The binder covers a mostly helical surface of a tail assembly chaperone from Mycobacteriales, where hydrophobic side chains lie among glutamates, glutamines and basic residues.

Target sequence: MTEKFHYTVGKKKITLPRFGNLPFGVIRKIRKLDEVEQLFTLFELVLDNDPDTLAIIDTMEQEAVQELIVAWQKDSGVTVGESEESADS

The starting binder is an antibody Fv: VH: EVQLVQSGAEVKKPGSSVKVSCKASGYISFFPVISWVRQAPGQGLEWMGEIFLSSGRTYYAQKFQGRVTITADESTSTAYMELSSLRSEDTAVYYCARVRFLLLYFDYWGQGTLVTVSS VL: NFMLTQPHSVSESPGKTVTISCTRSSGSIGSNFIQWYQQRPGSAPTTVIYRAIFRFSGVPDRFSGSIDSSSNSASLTISGLKTEDEADYYCQSYDLSEGQVVFGGGTKLTVL

Co-folded model of the target and the binder:
């Protein structure tokens, strides 16, 4: 397990494995599922031992989940409520 | 079932801009993302940037930052790529492609739009 | 910030096996984010391999992908080579720290 991805939702913090470090076994399990099933199965697999984080995600509205996914895939760690379009160095 | 249909070929003069469209049909995705990739004659593929259609959030390749603008109209499932200050080396086929949610590969590609920049 | 380096061209006879390499210049190649695309002349690219080893739907099992950590490279292997396999092949990855998509330079496969 390498460095983690950290993200803030309101006053709460979410910690996930880095998206780029997901094991092949996780990919194998989700790759043929429909996209909605992929997303929820992915969270359940990576948060298997972290029901508190899963519970936070369960309370999020769809737009907040979308922003979380964008940040996670881009490994940027932005907080919910930021509306920056993009930043490139 | 999913199709990405791009606007037609364009001939442009140096210093002008071009705006290419990419309309997705049959596209049902939880987080729709369209990416733009170009290919100059005899050259390889070159990523330009991408847009998340629902939020309008964009990410640009460093090479094109400041010259490319990617936008979208979610109601018509259409993405746009505008490249400004055109030069002859911008002559290329411009592709749009869908980024497969979570698996992050380009699973559907538009037919390509040839942009020719000549004096 | 890294590059993906591919041989400019490879050639082989029908029925034989060819391997196309994709070497990452810095940082570990990592097995999760290597894709392979095929582009026939005059056509848009199509997906062959995603996530280093998984074939896209409809791709024959004579196409396979692999990672070699010791050389920091990925490979696309095509066995039982057919004339319709003649195309350009691109590897692709992500620079997560910069939020960038990176393509290799492409390899022209000629089937003689």
């Amino acid at each position: 397990m390498t460095e983690k991805f950290h993200y803030t939702v309101g006053k709460k913090k979410i910690t996930l494995p880095r998206f780029g470090n997901l094991p092949f076994g996780v990919i194998r399990k989700i790759r043929k599922l429909d996209e909605v099933e992929q997303l929820f199965t992915l969270f359940e697999l990576v948060l298997d031992n972290d029901p508190d984080t899963l519970a936070i995600i369960d309370t999020m509205e769809q737009e907040a989940v979308q922003e979380l996914i964008v940040a996670w895939q881009k490994d940027s760690g932005v907080t919910v409520g930021e509306s920056e379009e993009s930043a490139d160095s | 079932e999913v199709q990405l249909v791009q606007s037609g070929a364009e001939v442009k003069k140096p210093g002008s801009s071009v705006k290419v469209s990419c309309k997705a049909s049959g596209y049902i995705s939880f987080f729709p993302v369209i990416s733009w990739v170009r290919q100059a004659p005899g050259q390889g593929l070159e990523w330009m940037g991408e847009i998340f259609l629902s939020s309008g959030r964009t990410y640009y390749a460093q090479k094109f930052q400041g010259r490319v603008t990617i936008t979208a109209d979610e109601s018509t499932s259409t993405a746009y790529m505008e490249l400004s200050s055109l030069r002859s080396e911008d002559t290329a086929v411009y592709y749009c492609a869908r980024v497969r949610f979570l698996l992050l590969y380009f699973d559907y590609w538009g037919q390509g739009t040839l942009v020719t920049v000549s004096s | 910030n890294f590059m993906l380096t591919q041989p400019h061209s490879v050639s082989e006879s029908p029925g034989k096996t060819v391997t196309i390499s994709c070497t990452r210049s810095s940082g570990s190649i990592g097995s999760n984010f290597i894709q392979w695309y095929q582009q026939r002349p005059g056509s848009a690219p199509t997906t062959v391999i995603y996530r280093a080893i998984f074939r896209f739907s409809g791709v024959p099992d004579r196409f396979s992908g692999s990672i070699d950590s010791s050389s920091n490279s990925a490979s696309l292997t095509i066995s039982g080579l057919k004339t319709e396999d003649e195309a350009d092949y691109y590897c692709q990855s992500y620079d997560l720290s910069e939020g960038q998509v990176v393509f290799g330079g492409g390899t022209k496969l000629t089937v003689l």

Numbering is sequential along each chain. All structures and binding outcomes here come from computer models, and none has been measured.

At the start, the first heavy-chain loop, CDR-H1, lies against target E35, V36 and L39 and the helix carrying Q66. CDR-H2 meets that helix further along, and CDR-H3 reaches target F19, L39 and L42. The light chain covers parts of the stretch from target F19 to R31.

## Design 1: heavy-chain T58->A + light-chain E98->T

Heavy-chain T58 makes a backbone hydrogen bond with target S86, while light-chain E98 has no lasting contact. Predicted binding is about the same, so the starting design remains the running best. A58 only grazes target V80 and G81, and the binder shifts. New packing by heavy-chain F30 may offset losses that include the salt bridge from heavy-chain E50 to target K74.

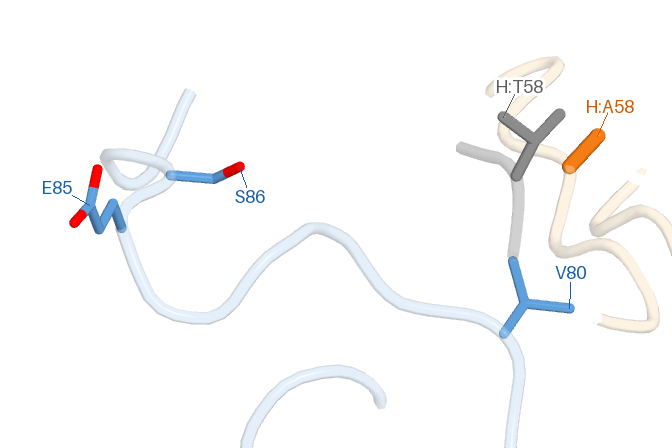
Heavy-chain T58->A, with the old side chain in gray, the new one in orange and target V80, E85 and S86 in blue. Only one of the repeated predictions is pictured each time, with dashes for its possible hydrogen bonds; the text goes by what most predictions agree on, which may be fewer bonds.

## Design 2: heavy-chain L103->D + light-chain F54->Y

Both original residues rest against target R31, and light-chain F54 also touches target I27 and R28. The pair brings a large predicted loss and is dropped. No reliable bound arrangement emerges. Aspartate might seem a good partner for arginine, but it may sacrifice nonpolar packing; neither substitution can be blamed alone.

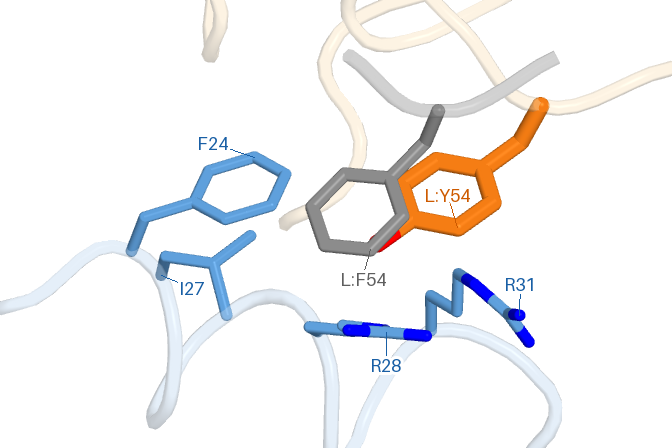
Light-chain F54->Y with target F24, I27, R28 and R31.

## Design 3: heavy-chain F101->W + L102->G

F101 contacts target E35 and L39, and L102 sits among target F19, Q38, L39 and L42. This design is expected to be a much weaker binder and is discarded. Its placement on the target is uncertain. Glycine may leave the hydrophobic patch uncovered, tryptophan may crowd its neighbours, or both.

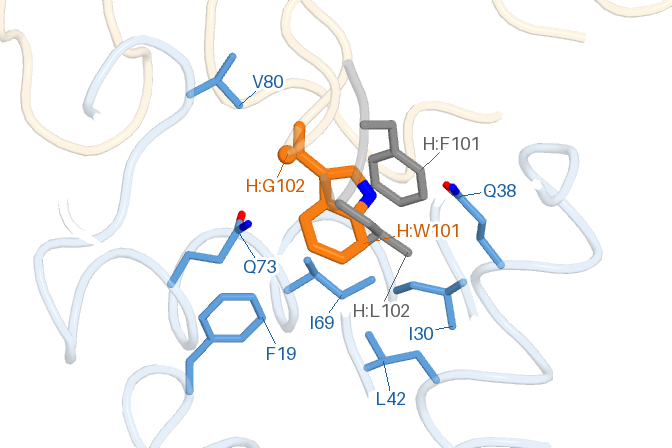
Heavy-chain F101->W + L102->G with target residues including F19, Q38, L42 and I69.

## Design 4: heavy-chain F31->W

F31, in CDR-H1, lies against target V65, Q66 and I69. The prediction hardly changes, and phenylalanine stays. Tryptophan keeps those contacts, reaches target L39 and hydrogen-bonds to the backbone of target Q62. However, the binder moves and CDR-H2 loses contacts with target V70 and K74, which may cancel the benefit.

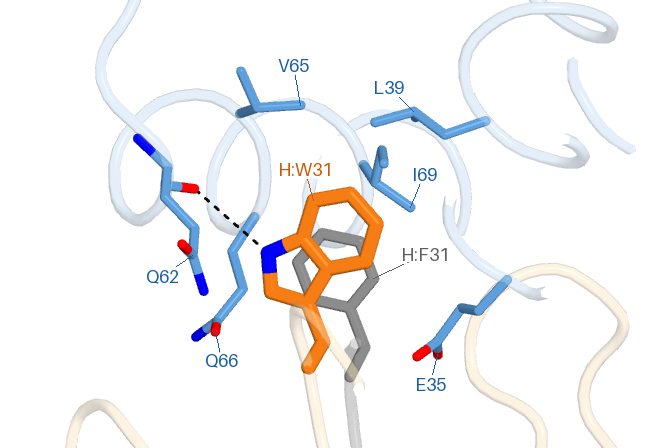
Heavy-chain F31->W with target L39, Q62, V65, Q66 and I69.

## Design 5: heavy-chain F30->Y

F30 touches target V36 and L39 and makes a backbone hydrogen bond with target E35. The design is predicted to bind better and becomes the running best. Y30 retains these interactions, adding packing against target Q62 and a backbone hydrogen bond with target Q66, although light-chain S31 and N32 lose contacts. A ring with a polar tip plausibly suits this boundary between hydrophobic residues and glutamines.

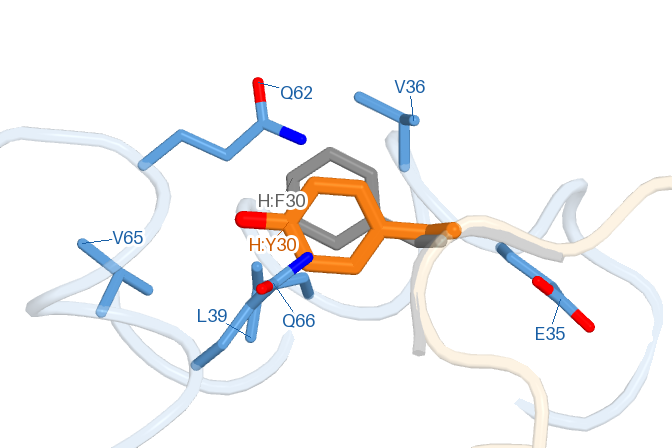
Heavy-chain F30->Y with target E35, V36, L39, Q62 and Q66.

## Design 6: heavy-chain F101->Y

F101, in CDR-H3, rests on target E35 and L39. Adding a hydroxyl gives a predicted loss, so F101 is kept. The tyrosine instead lies against target I69 and Q73 and hydrogen-bonds to Q73. The hydroxyl's need for a polar partner may draw the ring away from a more favorable position.

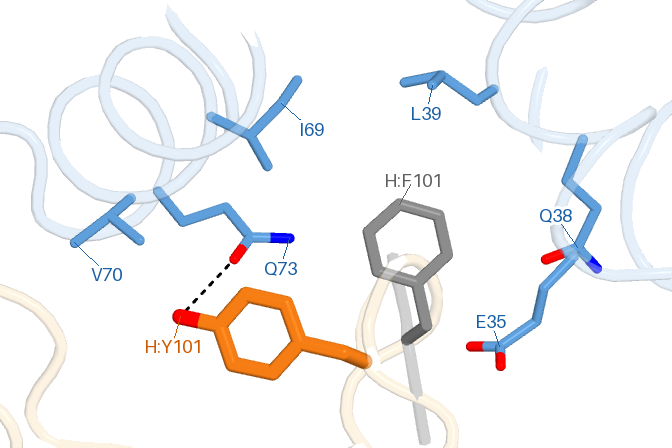
Heavy-chain F101->Y with target E35, L39, I69 and Q73.

## Design 7: heavy-chain F31->Y

In the running best, F31 contacts target Q66, I69 and V70. The result is a predicted gain, and Y31 is carried forward with Y30. The ring stays against target Q66 and V70 and gains a hydrogen bond to E67. Heavy-chain R57 also forms a salt bridge with target E67, and light-chain N32 engages target L22 and F24. The benefit may therefore come from both the hydroxyl and adjustments elsewhere.

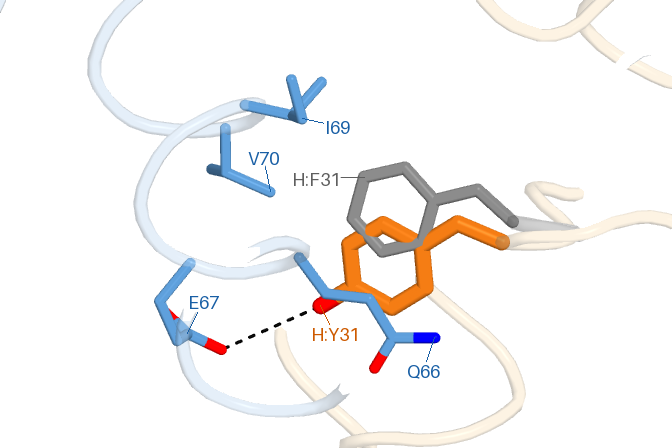
Heavy-chain F31->Y with target Q66, E67, I69 and V70.

## Design 8: heavy-chain Y27->H

Y27, early in CDR-H1, only brushes target E35. With histidine, the design is predicted to bind far worse and is set aside. The model finds no dependable complex. So slight a contact does not explain the result; tyrosine may instead support the shape of the loop.

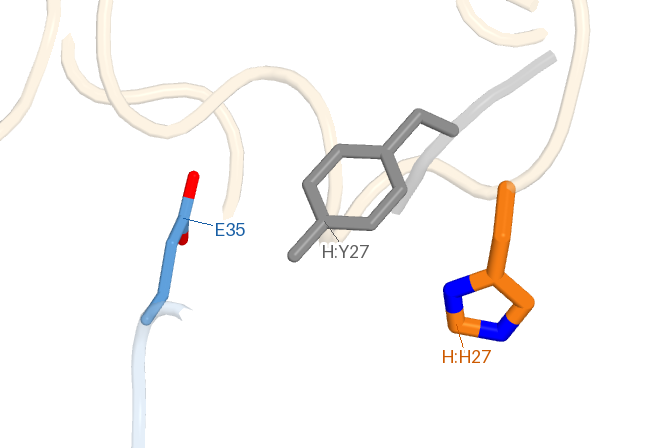
Heavy-chain Y27->H laid onto the earlier design's pose, with target E35.

## Design 9: heavy-chain R57->S

R57, in CDR-H2, forms a salt bridge with target E67. The serine version is expected to be a weaker binder, so arginine stays. S57 makes no consistent contact, and heavy-chain L102 loses its packing against target F19. Serine is probably too short to reach the glutamate.

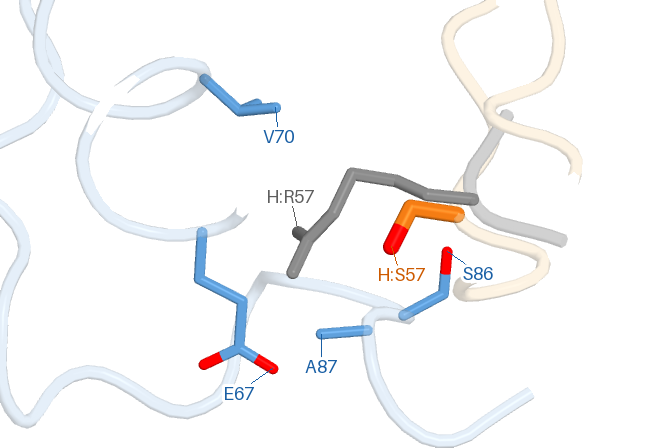
Heavy-chain R57->S with target E67, V70, S86 and A87.

## Design 10: heavy-chain Y31->F + R100->N

Y31 touches target Q66 and V70 and hydrogen-bonds to E67. R100, in CDR-H3, packs and forms a salt bridge with target E35, and hydrogen-bonds to target Q38. A predicted loss leaves the running best unchanged. The binder shifts, with F31 moving toward target L39 and V65 and N100 keeping only the bond to Q38. Losing these interactions with the glutamates is a likely cause, though the substitutions' effects cannot be separated.

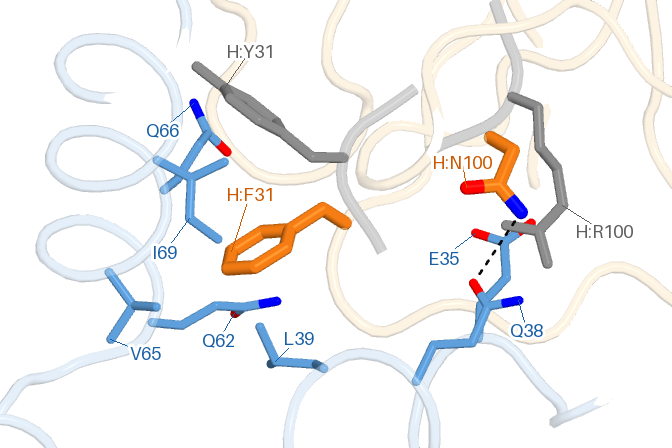
Heavy-chain Y31->F + R100->N with target E35, Q38, L39, V65 and Q66.

## Design 11: heavy-chain L102->F + light-chain S97->D

Heavy-chain L102 nestles among target F19, Q38, L39 and L42, whereas light-chain S97 has no regular partner. Predicted binding is much worse, and neither substitution is kept. The binder cannot be placed with confidence. A rigid ring may fit poorly in leucine's space, but the added charge could also contribute.

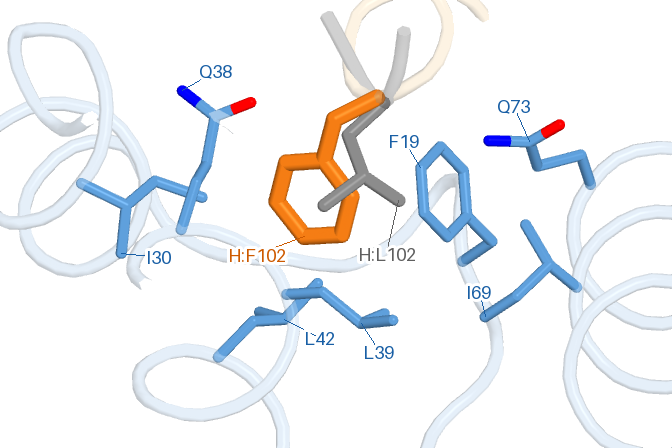
Heavy-chain L102->F laid onto the earlier design's pose, with target F19, Q38, L39 and L42.

## Design 12: light-chain F33->W

F33, in CDR-L1, covers target F19 and G20. This design is predicted to bind worse and is not retained. Tryptophan touches only F19, and light-chain R51 replaces N32 in bonding to the backbone of target L22. The smaller ring seems to sit better against the surface at the glycine.

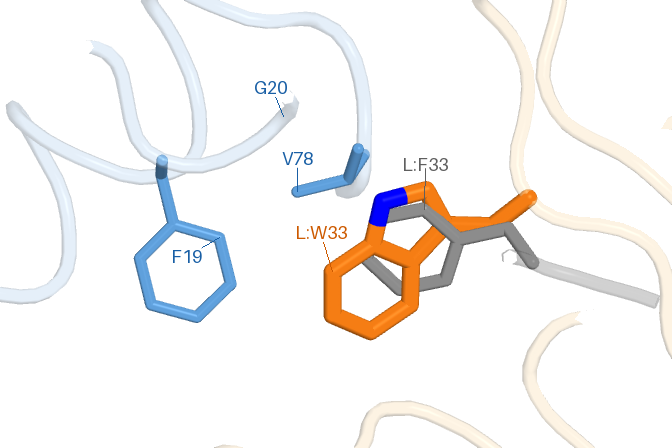
Light-chain F33->W with target F19, G20 and V78.

## Design 13: light-chain G99->D

G99, in CDR-L3, makes marginal contact with target K74. Aspartate produces a predicted loss and is dropped. It too only skims K74, forming no salt bridge despite the opposite charge. The contacts leave this outcome unexplained.

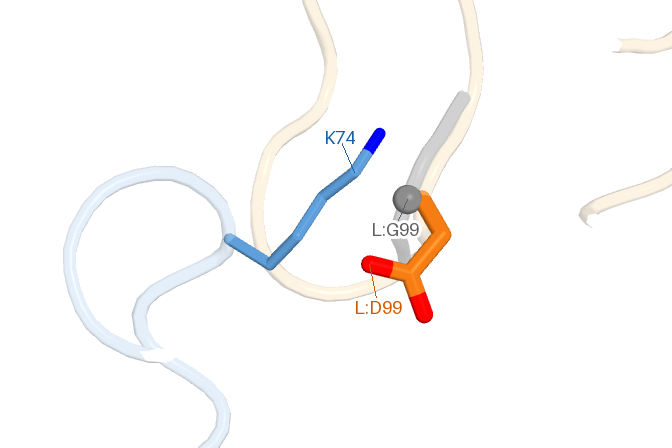
Light-chain G99->D with target K74.

## Design 14: heavy-chain Y30->F + R100->N

Y30 lies against target V36, L39, Q62 and Q66, with backbone hydrogen bonds to E35 and Q66. R100 engages target E35 and Q38. The combination is expected to be a weaker binder, so the running best stands. In the shifted complex, F30 trades those backbone bonds for one to target Q62, and N100 scarcely reaches E35 or Q38. Undoing the favorable tyrosine and removing the arginine's salt bridge may both matter.

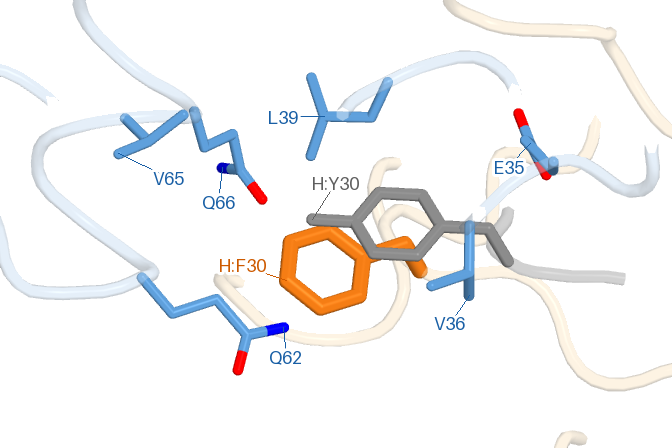
Heavy-chain Y30->F with target E35, V36, L39, Q62 and Q66.

## Design 15: heavy-chain P32->S + light-chain G99->R

Heavy-chain P32 has no persistent target contact, and light-chain G99 just grazes target K74. This design is expected to be a stronger binder, and both substitutions enter the running best. S32 hydrogen-bonds to target E35, and R99 to target Q73. CDR-H1 contacts also rearrange: Y27 meets target D34, Y31 reaches target V36, and Y30 gains target E63 while losing L39 and its backbone bonds. Either new hydrogen bond, or freeing the loop from proline, could account for the gain.

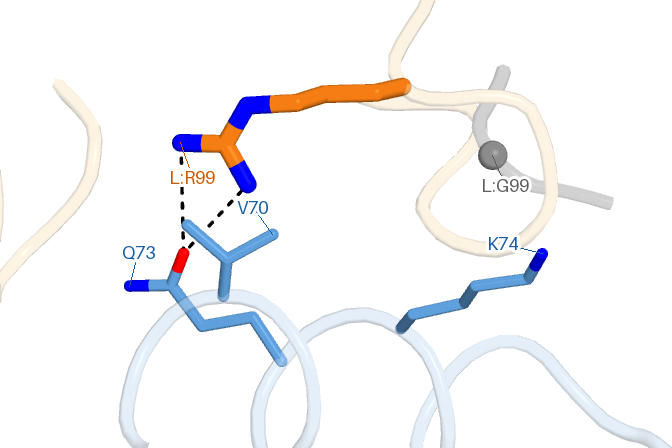
Light-chain G99->R with target V70, Q73 and K74.

## Design 16: heavy-chain R57->Y

R57 still pairs with target E67 through a salt bridge. Predicted binding is essentially level, and arginine is retained. Tyrosine lies against target E63 and E67 and hydrogen-bonds to both. Taken with the serine result, this suggests that reaching the acidic patch matters more here than carrying a positive charge.

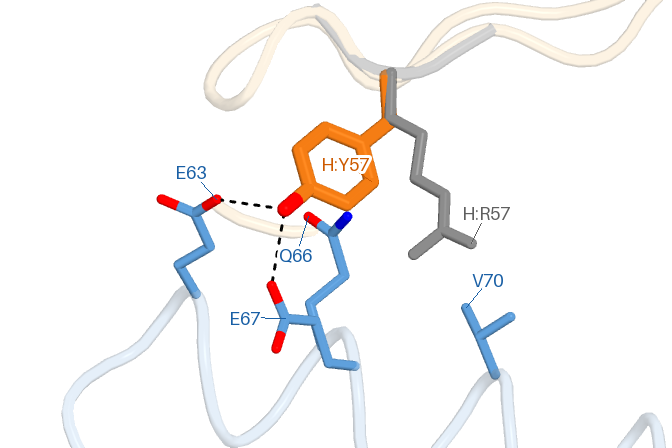
Heavy-chain R57->Y with target E63, Q66, E67 and V70.

## Design 17: heavy-chain R100->Y

R100 now rests against target E35 and hydrogen-bonds to target Q38 and the backbone of L33. The predicted loss is large, and R100 stays. Tyrosine keeps all those partners and adds packing against Q38, so the contacts do not account for the drop. Positive charge near target D34 and E35 may matter even without a steady salt bridge.

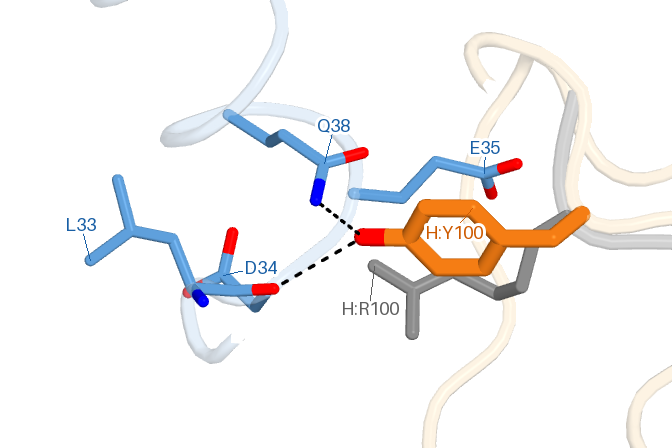
Heavy-chain R100->Y with target L33, D34, E35 and Q38.

## The overall best and what the predictions favor

Design 15 is the overall best, carrying heavy-chain F30->Y + F31->Y + P32->S and light-chain G99->R. It is predicted to bind far better than the start, and its interface is modelled with confidence.

Final sequence: VH: EVQLVQSGAEVKKPGSSVKVSCKASGYISYYSVISWVRQAPGQGLEWMGEIFLSSGRTYYAQKFQGRVTITADESTSTAYMELSSLRSEDTAVYYCARVRFLLLYFDYWGQGTLVTVSS VL: NFMLTQPHSVSESPGKTVTISCTRSSGSIGSNFIQWYQQRPGSAPTTVIYRAIFRFSGVPDRFSGSIDSSSNSASLTISGLKTEDEADYYCQSYDLSERQVVFGGGTKLTVL

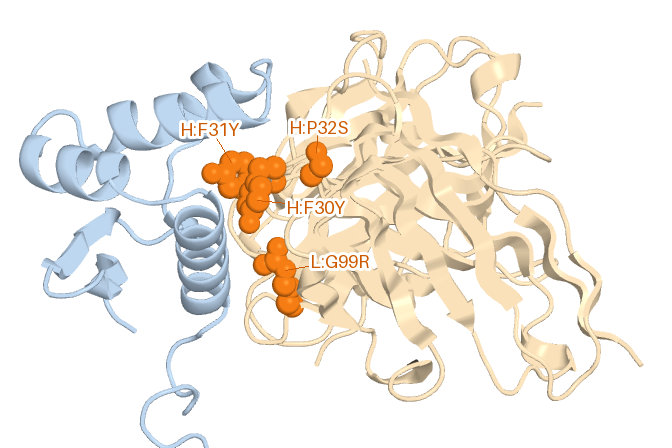
The whole final complex, with the target in pale blue, the binder in pale orange and the side chains that differ from the start as orange spheres.

At the center, the predictions favor nonpolar side chains: heavy-chain L102 against target L39, L42 and I69, and heavy-chain F101, which ends up against target Q66, I69 and V70. Light-chain F33 extends this cover over target F19 and G20. Heavy-chain L103 and light-chain F54 pack around target R31, though their separate importance is untested.

Around that center, they favor side chains that can both pack and hydrogen-bond. Tyrosines at heavy-chain positions 30 and 31 each bring a predicted gain and finish beside target Q62 and Q66. Heavy-chain position 100 favors arginine near target E35, while position 57 accepts arginine or tyrosine, both long enough to reach target E67. Heavy-chain S32 and light-chain R99, bonding to target E35 and Q73 respectively, are supported only as a pair.

The predictions argue against heavy-chain H27, S57, Y100 and Y101, and against light-chain W33 and D99. Designs that change heavy-chain L102 or L103, or introduce N100, also fare poorly, although always alongside another substitution. Extra contacts alone are a poor guide on this surface, since a larger or more polar ring can add them without improving predicted binding.